User: The target is YedF, a sulfurtransferase-like selenium metabolism protein from Clostridia, and the binder is an antibody Fv.

Target sequence: MNKDYVLLITSPGIGKGEEKLGKKLMTSYLHCLNEGEDLPSHILFLHEGVKLVVEETPVLTLLQSLAAKGVKILACGTCLDYFQIKDQVKVGEIGNMYGTRDILAWAGKVITIG

Starting design: VH: QVQLQESGPGLVKPSETLSLTCTVSGFLDRDVSWHWVRQAPGKGLEWLGVIRFNGNTNYNTPFTSRLTISVDTSKNQFSLKLSSVTAADTAVYYCARVNWGNNYHWGQGTLVTVSS VL: EIVLTQSPDFQSVTPKEKVTITCRASQSIDGSLHWYQQKPDQSPKLLIKHDSRLVSGIPSRFSGSGSGTDFTLTINSLEAEDAATYYCQQYGYYPLTFGQGTKLEIK

Modelled complex:
């Protein structure tokens, strides 16, 4: 049974405090996600999470692999402008809050990471 | 490939309601929105409004009292009704489907003339 | 409401020249500007999305730049087929708005 779910990623890492550990956990999670078949319909990036669609880390490669498998990746335009990195986006599309609201409201399940 | 086709009367009398339908090929998706845009002869593009899968709408301010956009998901159609028209409403009316990445797919447009 | 003001309104240009068209927003737009080309009796065609991202299938002579309130569409080496009217559009805030258009003609 195919069930829509959405990942909402608000930070470059999982958990607070230890930044290096949090980033390692994010990489591990996305790696495991790529190995499975139960993929989200969308990954939405907000706040500092938008840095993941820009920075040259293993996460970027994993996101590009997910996109190639049909996962729709959106990064917050306001957030990208705030950090002055919108011209550096390497995966996904730039979204707006109206579209993000609709996706979050209609998803069967939303999992927030960050 | 998404195709959109506007349909409706090309001539509407002043004070009556302009009514158009846009038929969309392809499947409906929750992250898609449907827009109406018009262009008066020799003029620029004017956004009229949007409807989403759940029926939520946003209308351009001058049209909030006259404009109704609706969607019929069973027919893959969305429609426009503009009441109390005048000659100023003469325009080519375009429907457009906007996907999750903000990519626009436009219909061919249909001219509606408001004349007695 | 965000007003988009394009400049110039009209330009007569020679093939192979560089053409620039500007779009100024009445307030800051967060990565939310599109550029369209429209030829007579045709629907608008998206050229540049999100300020600067070239749409697949659009010739590389087209580019977009800018941020905040000031945006530019550039055609680096004009082709005869580029004669058209060009519009900027913001989609960050409702109501969505278009610039008034810039008409390019070939000399």

What is the site like?

Model: It spans helices, strands and loops, mixing charged target residues such as K72, K86, E93 and D102 with nonpolar surfaces at L74, I94, Y98 and W106. All structures and binding outcomes here are predictions, with no experimental measurements behind them. Numbering runs sequentially along each chain, not by an antibody scheme.

User: With heavy-chain R52M and G101P and light-chain Y94F, would predicted binding get stronger?

Model: No, it would weaken sharply. Originally, heavy-chain R52 forms a salt bridge with target D102, heavy-chain G101 grazes target E93, and light-chain Y94 rests against target Y98. Methionine lacks the charge and proline restricts the loop, but the variant has no reliable pose to confirm either explanation.

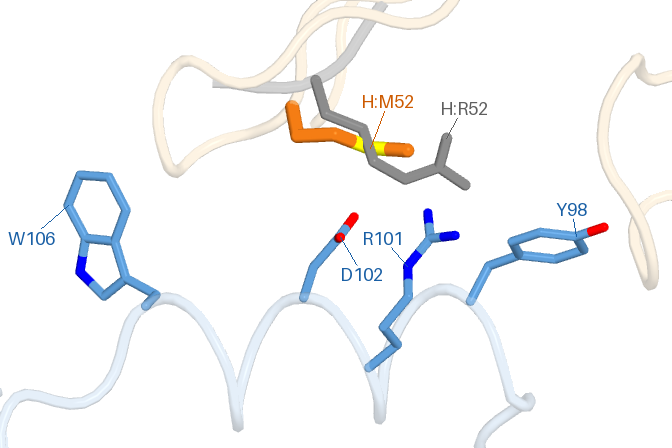
Heavy-chain R52M is shown with the old side chain gray, the new one orange, and target Y98, R101, D102 and W106 blue. Throughout, dashed lines are the polar contacts of just the one model drawn; the text counts only contacts that most of the models share.

User: Is a design with heavy-chain F53Y and light-chain D51E and Y94G predicted to bind more strongly than the start, or more weakly?

Model: More weakly. Heavy-chain F53 and light-chain Y94 lie against target W106 and Y98 respectively, while light-chain D51 pairs with target K86. Glycine removes a whole ring, a plausible cost, though the new contacts are uncertain.

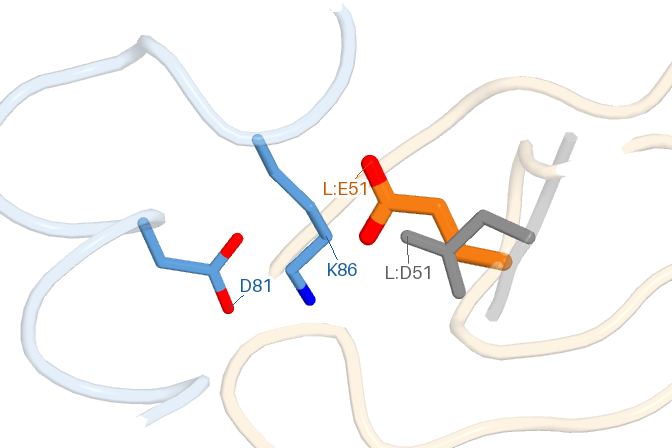
Light-chain D51E is shown with target D81 and K86.

User: How do light-chain G31E and K49D affect the computed favourability of binding?

Model: It goes down steeply. Light-chain K49 forms a salt bridge with target E93, and light-chain G31 sits near target D81. Both mutations could bring acid against acid, although no dependable structure shows this.

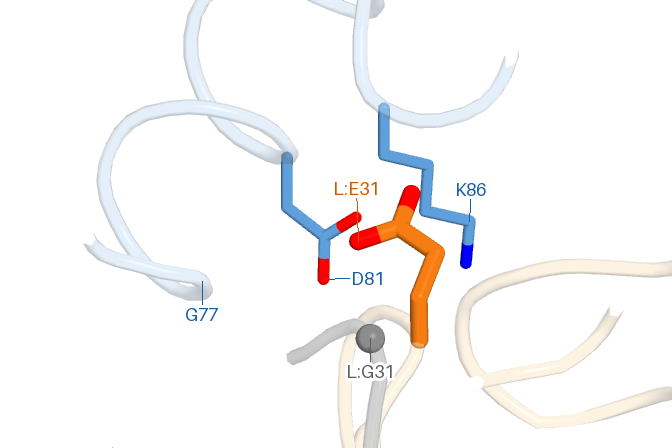
Light-chain G31E is overlaid on the earlier pose, with target G77, D81 and K86.

User: Does the design gain or lose predicted affinity with heavy-chain R30N and light-chain Y91K?

Model: It loses affinity. Heavy-chain R30 pairs with target D4 and lies along target W106, and the light-chain Y91 backbone hydrogen-bonds to target N96. Short, neutral asparagine cannot keep the salt bridge, but the variant's placement is unresolved.

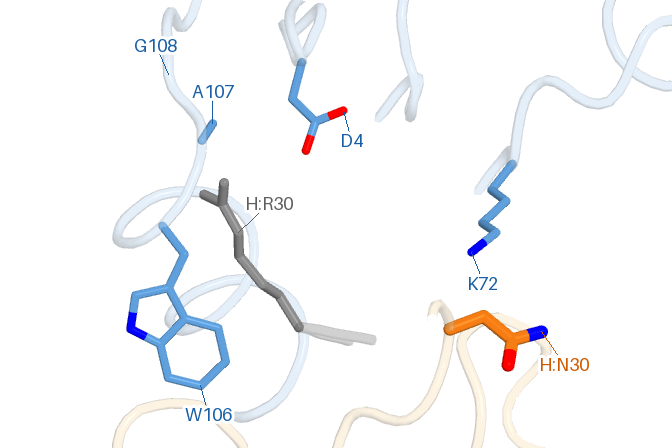
Heavy-chain R30N is overlaid on the earlier pose, with target D4, K72 and W106.

User: Can light-chain I29V and G92F be regarded as beneficial for modelled binding?

Model: Yes, and this becomes the working design. Light-chain V29 drops a faint contact with target D81, while light-chain F92 brushes target T78 as well as Y98. Elsewhere, light-chain H50 gains a hydrogen bond to the target I94 backbone, and light-chain D30 loses one to target T78. The interface may settle differently, since the mutated residues' own contacts explain little.

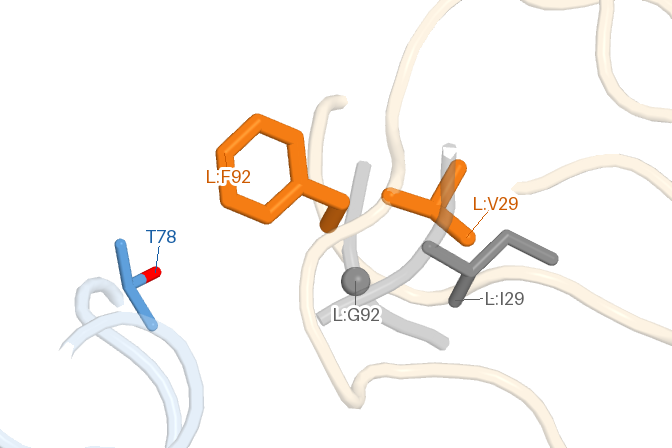
Light-chain G92F and I29V are shown with target T78.

User: Which way does predicted affinity move with heavy-chain R30V and N54Y and light-chain F92L?

Model: Downward. Heavy-chain R30 and N54 both touch target W106, and light-chain F92 makes only glancing contacts. Valine gives up the arginine's salt bridge to target D4, and tyrosine may crowd the tryptophan, but the new arrangement is uncertain.

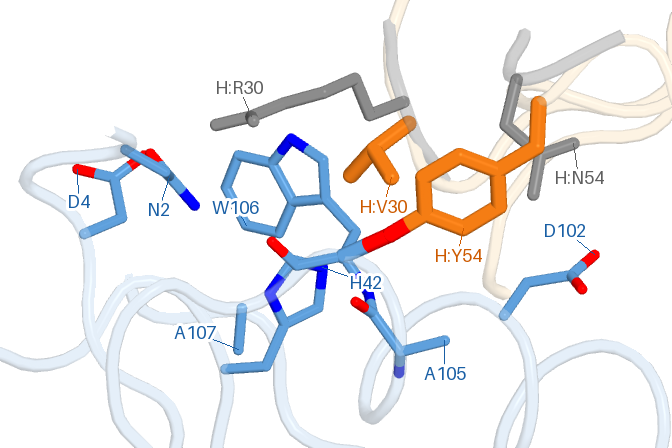
Heavy-chain R30V and N54Y are shown with target D4, H42, D102 and W106.

User: If the binder carried heavy-chain R52K and W100H and light-chain Y91G, would predicted binding strengthen?

Model: No, it would weaken greatly, with no trustworthy pose. Heavy-chain W100 lies against target K72, L74 and E93, a surface that histidine probably covers less well. Light-chain Y91 contacts target N96 and loses its ring, whereas heavy-chain K52 retains the charge that pairs with target D102.

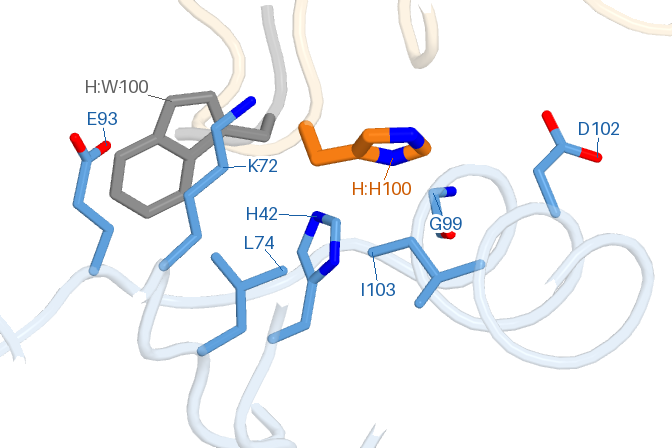
Heavy-chain W100H is shown with target H42, K72, L74 and E93.

User: Do heavy-chain N56R and N102D and light-chain Y94S make a stronger or weaker predicted binder?

Model: A much weaker one. Heavy-chain N56 has no lasting contact, heavy-chain N102 hydrogen-bonds to the target I94 backbone, and light-chain Y94 leans on target Y98. Serine offers little packing surface and aspartate lacks asparagine's donor group, but without a settled pose the cause stays open.

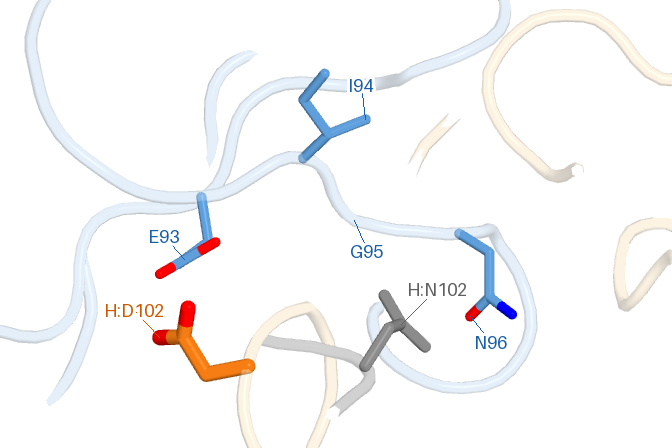
Heavy-chain N102D is overlaid on the earlier pose, with target E93, I94, G95 and N96.

User: What happens to the computed favourability of binding with heavy-chain G101R and light-chain K49Y and R53Y?

Model: It falls a long way. Light-chain K49 and R53 both form salt bridges with target E93, which tyrosines cannot replace. Heavy-chain G101 skims target E93 and I94, where arginine might not fit. These are inferences, as the variant cannot be placed reliably.

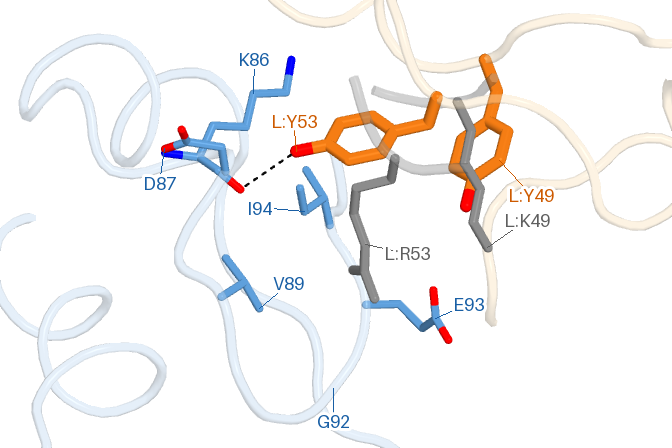
Light-chain R53Y and K49Y are shown with target G92, E93 and I94.

User: Is predicted affinity gained or lost with heavy-chain D29S and R52S and light-chain Y91L?

Model: It is gained, and all three mutations enter the working design. Heavy-chain S29 and S52 give up salt bridges to target K72 and D102 respectively, while light-chain L91 keeps the backbone hydrogen bond to target N96. Heavy-chain F53 now meets target D102, and heavy-chain N54 leaves target W106. Removing the arginine from beside target R101 may relieve repulsion, though no mutation is tested alone.

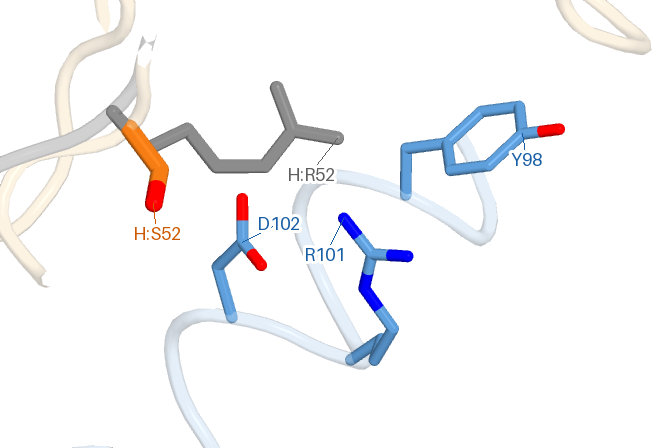
Heavy-chain R52S is shown with target Y98, R101 and D102.

User: Are heavy-chain S52K and light-chain Y93R and Y94R expected to benefit binding?

Model: No, they are predicted to be detrimental. Heavy-chain K52 forms a salt bridge with target D102 and touches target W106, but heavy-chain F53 loses contact with both. Light-chain R93 and R94 keep the tyrosines' contacts with target Y98. Heavy-chain K52 and light-chain R94 both approach target R101, so repulsion and lost packing may outweigh the new bridge.

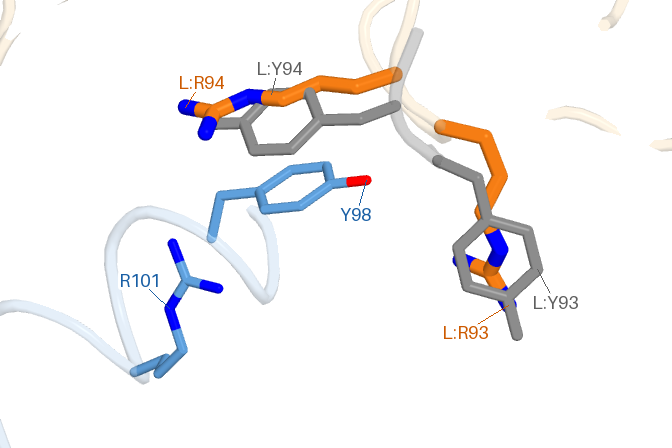
Light-chain Y94R and Y93R are shown with target Y98 and R101.

User: Where does predicted affinity go with heavy-chain S29D and N102D and light-chain Y94R?

Model: Upward, giving a new working design. Heavy-chain D29 restores the salt bridge to target K72, a plausible source of the gain. Heavy-chain D102 hydrogen-bonds to target N96 instead of the target I94 backbone, while light-chain L91 loses its bond to that asparagine. Light-chain R94 preserves the packing and backbone hydrogen bond with target Y98 despite nearby target R101, so its long side chain seems able to stand in for a ring.

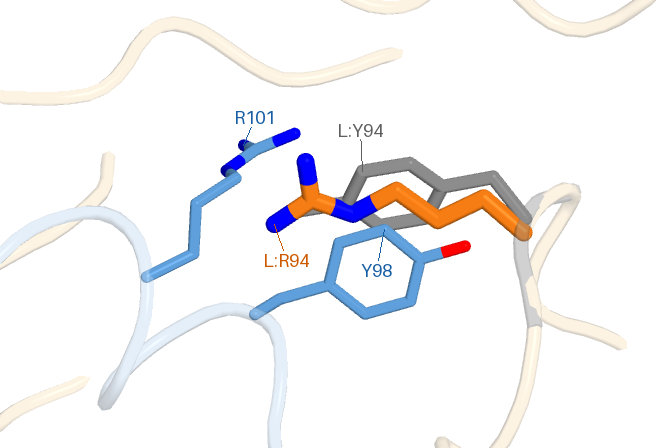
Light-chain Y94R is shown with target Y98 and R101.

User: Would heavy-chain S52K and W100H with light-chain D51T strengthen predicted binding?

Model: No, it would weaken severely. Heavy-chain S52 only grazes target D102, but histidine shrinks the heavy-chain residue covering target K72, L74 and E93, and threonine removes the light-chain charge paired with target K86. Either loss could matter, and the new contacts are unresolved.

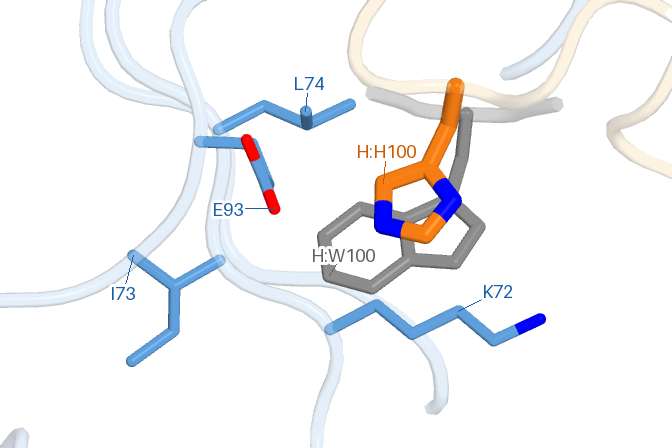
Heavy-chain W100H is shown with target K72, I73, L74 and E93.

User: Which describes heavy-chain S52K with light-chain L91G: a stronger predicted binder than the working design, or a weaker one?

Model: A far weaker one. Heavy-chain K52 gains a salt bridge to target D102 but sits near target R101, and heavy-chain D31 stops packing against target H42. Light-chain G91 brushes target N96 and Y98 just as leucine does. The contacts hardly explain so large a drop, though glycine may loosen the loop.

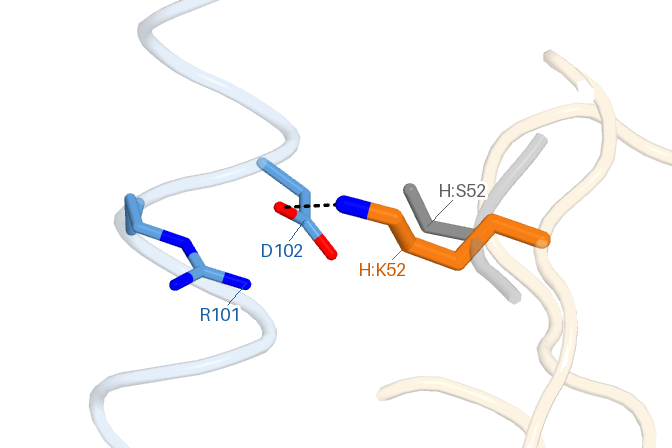
Heavy-chain S52K is shown with target R101 and D102.

User: How does the computed favourability of binding respond to heavy-chain R30K and N54P and light-chain R94S?

Model: It drops sharply. Heavy-chain R30 pairs with target D4 and, with heavy-chain N54, contacts target W106, while light-chain R94 lies on target Y98. Lysine keeps the charge, but proline may distort its loop and serine probably sacrifices packing. No clear pose separates these effects.

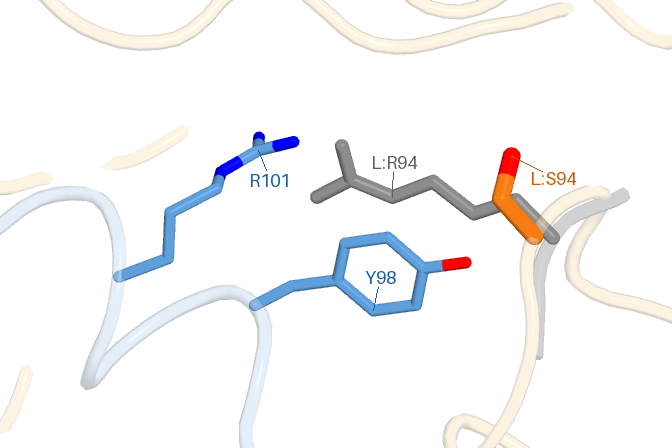
Light-chain R94S is overlaid on the earlier pose, with target Y98 and R101.

User: Does a design with heavy-chain S52K and light-chain S32N and L96F gain or lose predicted affinity?

Model: It gains affinity and becomes the working design. Light-chain N32 and F96 rest against target N96 and Y98 respectively, where their predecessors make no steady contact. Heavy-chain K52 pairs with target D102, this time without closely approaching target R101. Heavy-chain W100 extends its packing to target H42, I73 and I103, although heavy-chain D102 loses its hydrogen bond to target N96. Since S52K also appears in poorer designs, its value probably depends on the accompanying mutations.

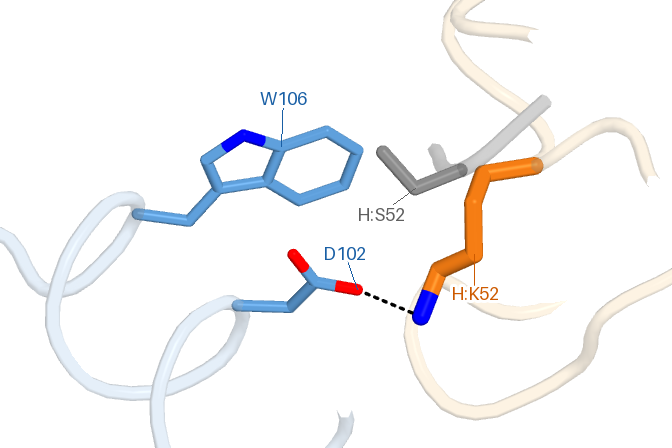
Heavy-chain S52K is shown with target D102 and W106.

User: Can heavy-chain D31Q and light-chain R53L and Y93F be counted as helpful to modelled binding?

Model: No, they are very harmful. Heavy-chain D31 bonds to target H42 and K72, and light-chain R53 to target E93 and the G92 backbone, whereas light-chain Y93 only skims target Y98. Neutral replacements forfeit the salt bridges, the likely cost, though the resulting geometry is uncertain.

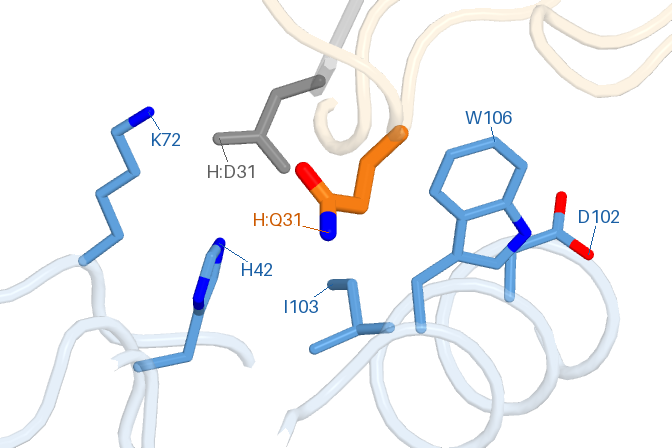
Heavy-chain D31Q is shown with target H42, K72 and W106.

User: In which direction do light-chain K49I, R53N and Y93L move predicted affinity?

Model: Steeply downward. Light-chain Y93 has little contact to lose, but light-chain K49 and R53 both pair with target E93. The variant has no dependable pose, yet its result fits that glutamate needing positive partners.

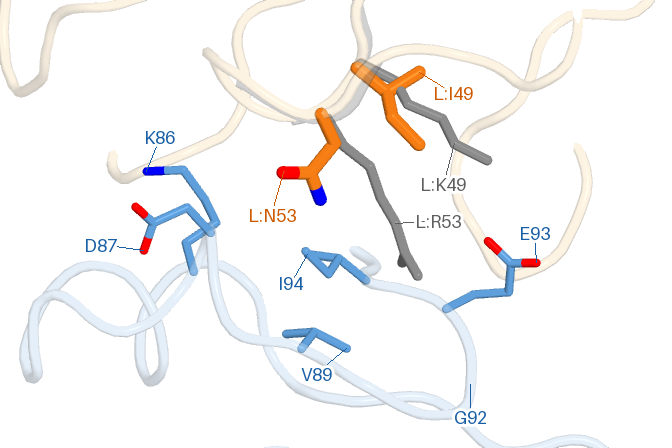
Light-chain R53N and K49I are shown with target G92, E93 and I94.

User: Which design is best overall?

Model: The one carrying heavy-chain R52K and N102D and light-chain I29V, S32N, Y91L, G92F, Y94R and L96F relative to the start. It is predicted to bind far better than the starting design, with a confidently modelled interface.

Final design: VH: QVQLQESGPGLVKPSETLSLTCTVSGFLDRDVSWHWVRQAPGKGLEWLGVIKFNGNTNYNTPFTSRLTISVDTSKNQFSLKLSSVTAADTAVYYCARVNWGDNYHWGQGTLVTVSS VL: EIVLTQSPDFQSVTPKEKVTITCRASQSVDGNLHWYQQKPDQSPKLLIKHDSRLVSGIPSRFSGSGSGTDFTLTINSLEAEDAATYYCQQLFYRPFTFGQGTKLEIK

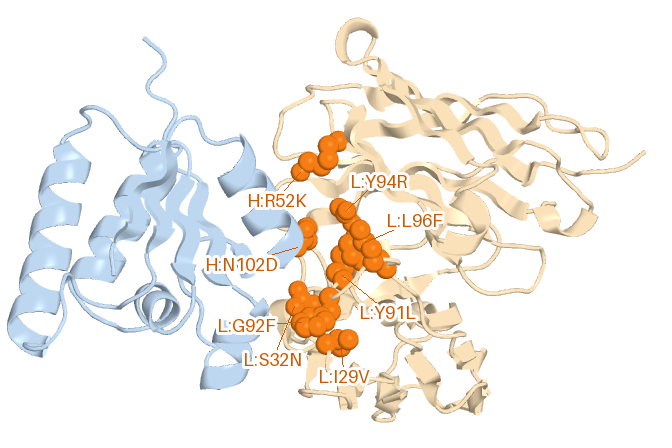
The whole final complex is shown with the target pale blue, the binder pale orange, and side chains that differ from the start as orange spheres.

User: What does this target want from a binder?

Model: The predictions favor matched charges around a large aromatic contact. Heavy-chain W100 covers the patch around target L74. Acids at heavy-chain 29 and 31 meet target K72, and one at light-chain 51 meets target K86. Positive side chains at light-chain 49 and 53 pair with target E93, and heavy-chain R30 with target D4. Heavy-chain F53 and N54 lie against target W106, light-chain N32 against target N96, and large side chains at light-chain 94 and 96 against target Y98. Heavy-chain 52 accepts serine, or lysine that reaches target D102 while staying clear of target R101.

The predictions disfavor shrinking heavy-chain W100, replacing heavy-chain R30, removing the positive charges facing target E93, and placing glycine at light-chain 91 or a tiny residue at light-chain 94. Every design changes several residues together, so these preferences remain inferences.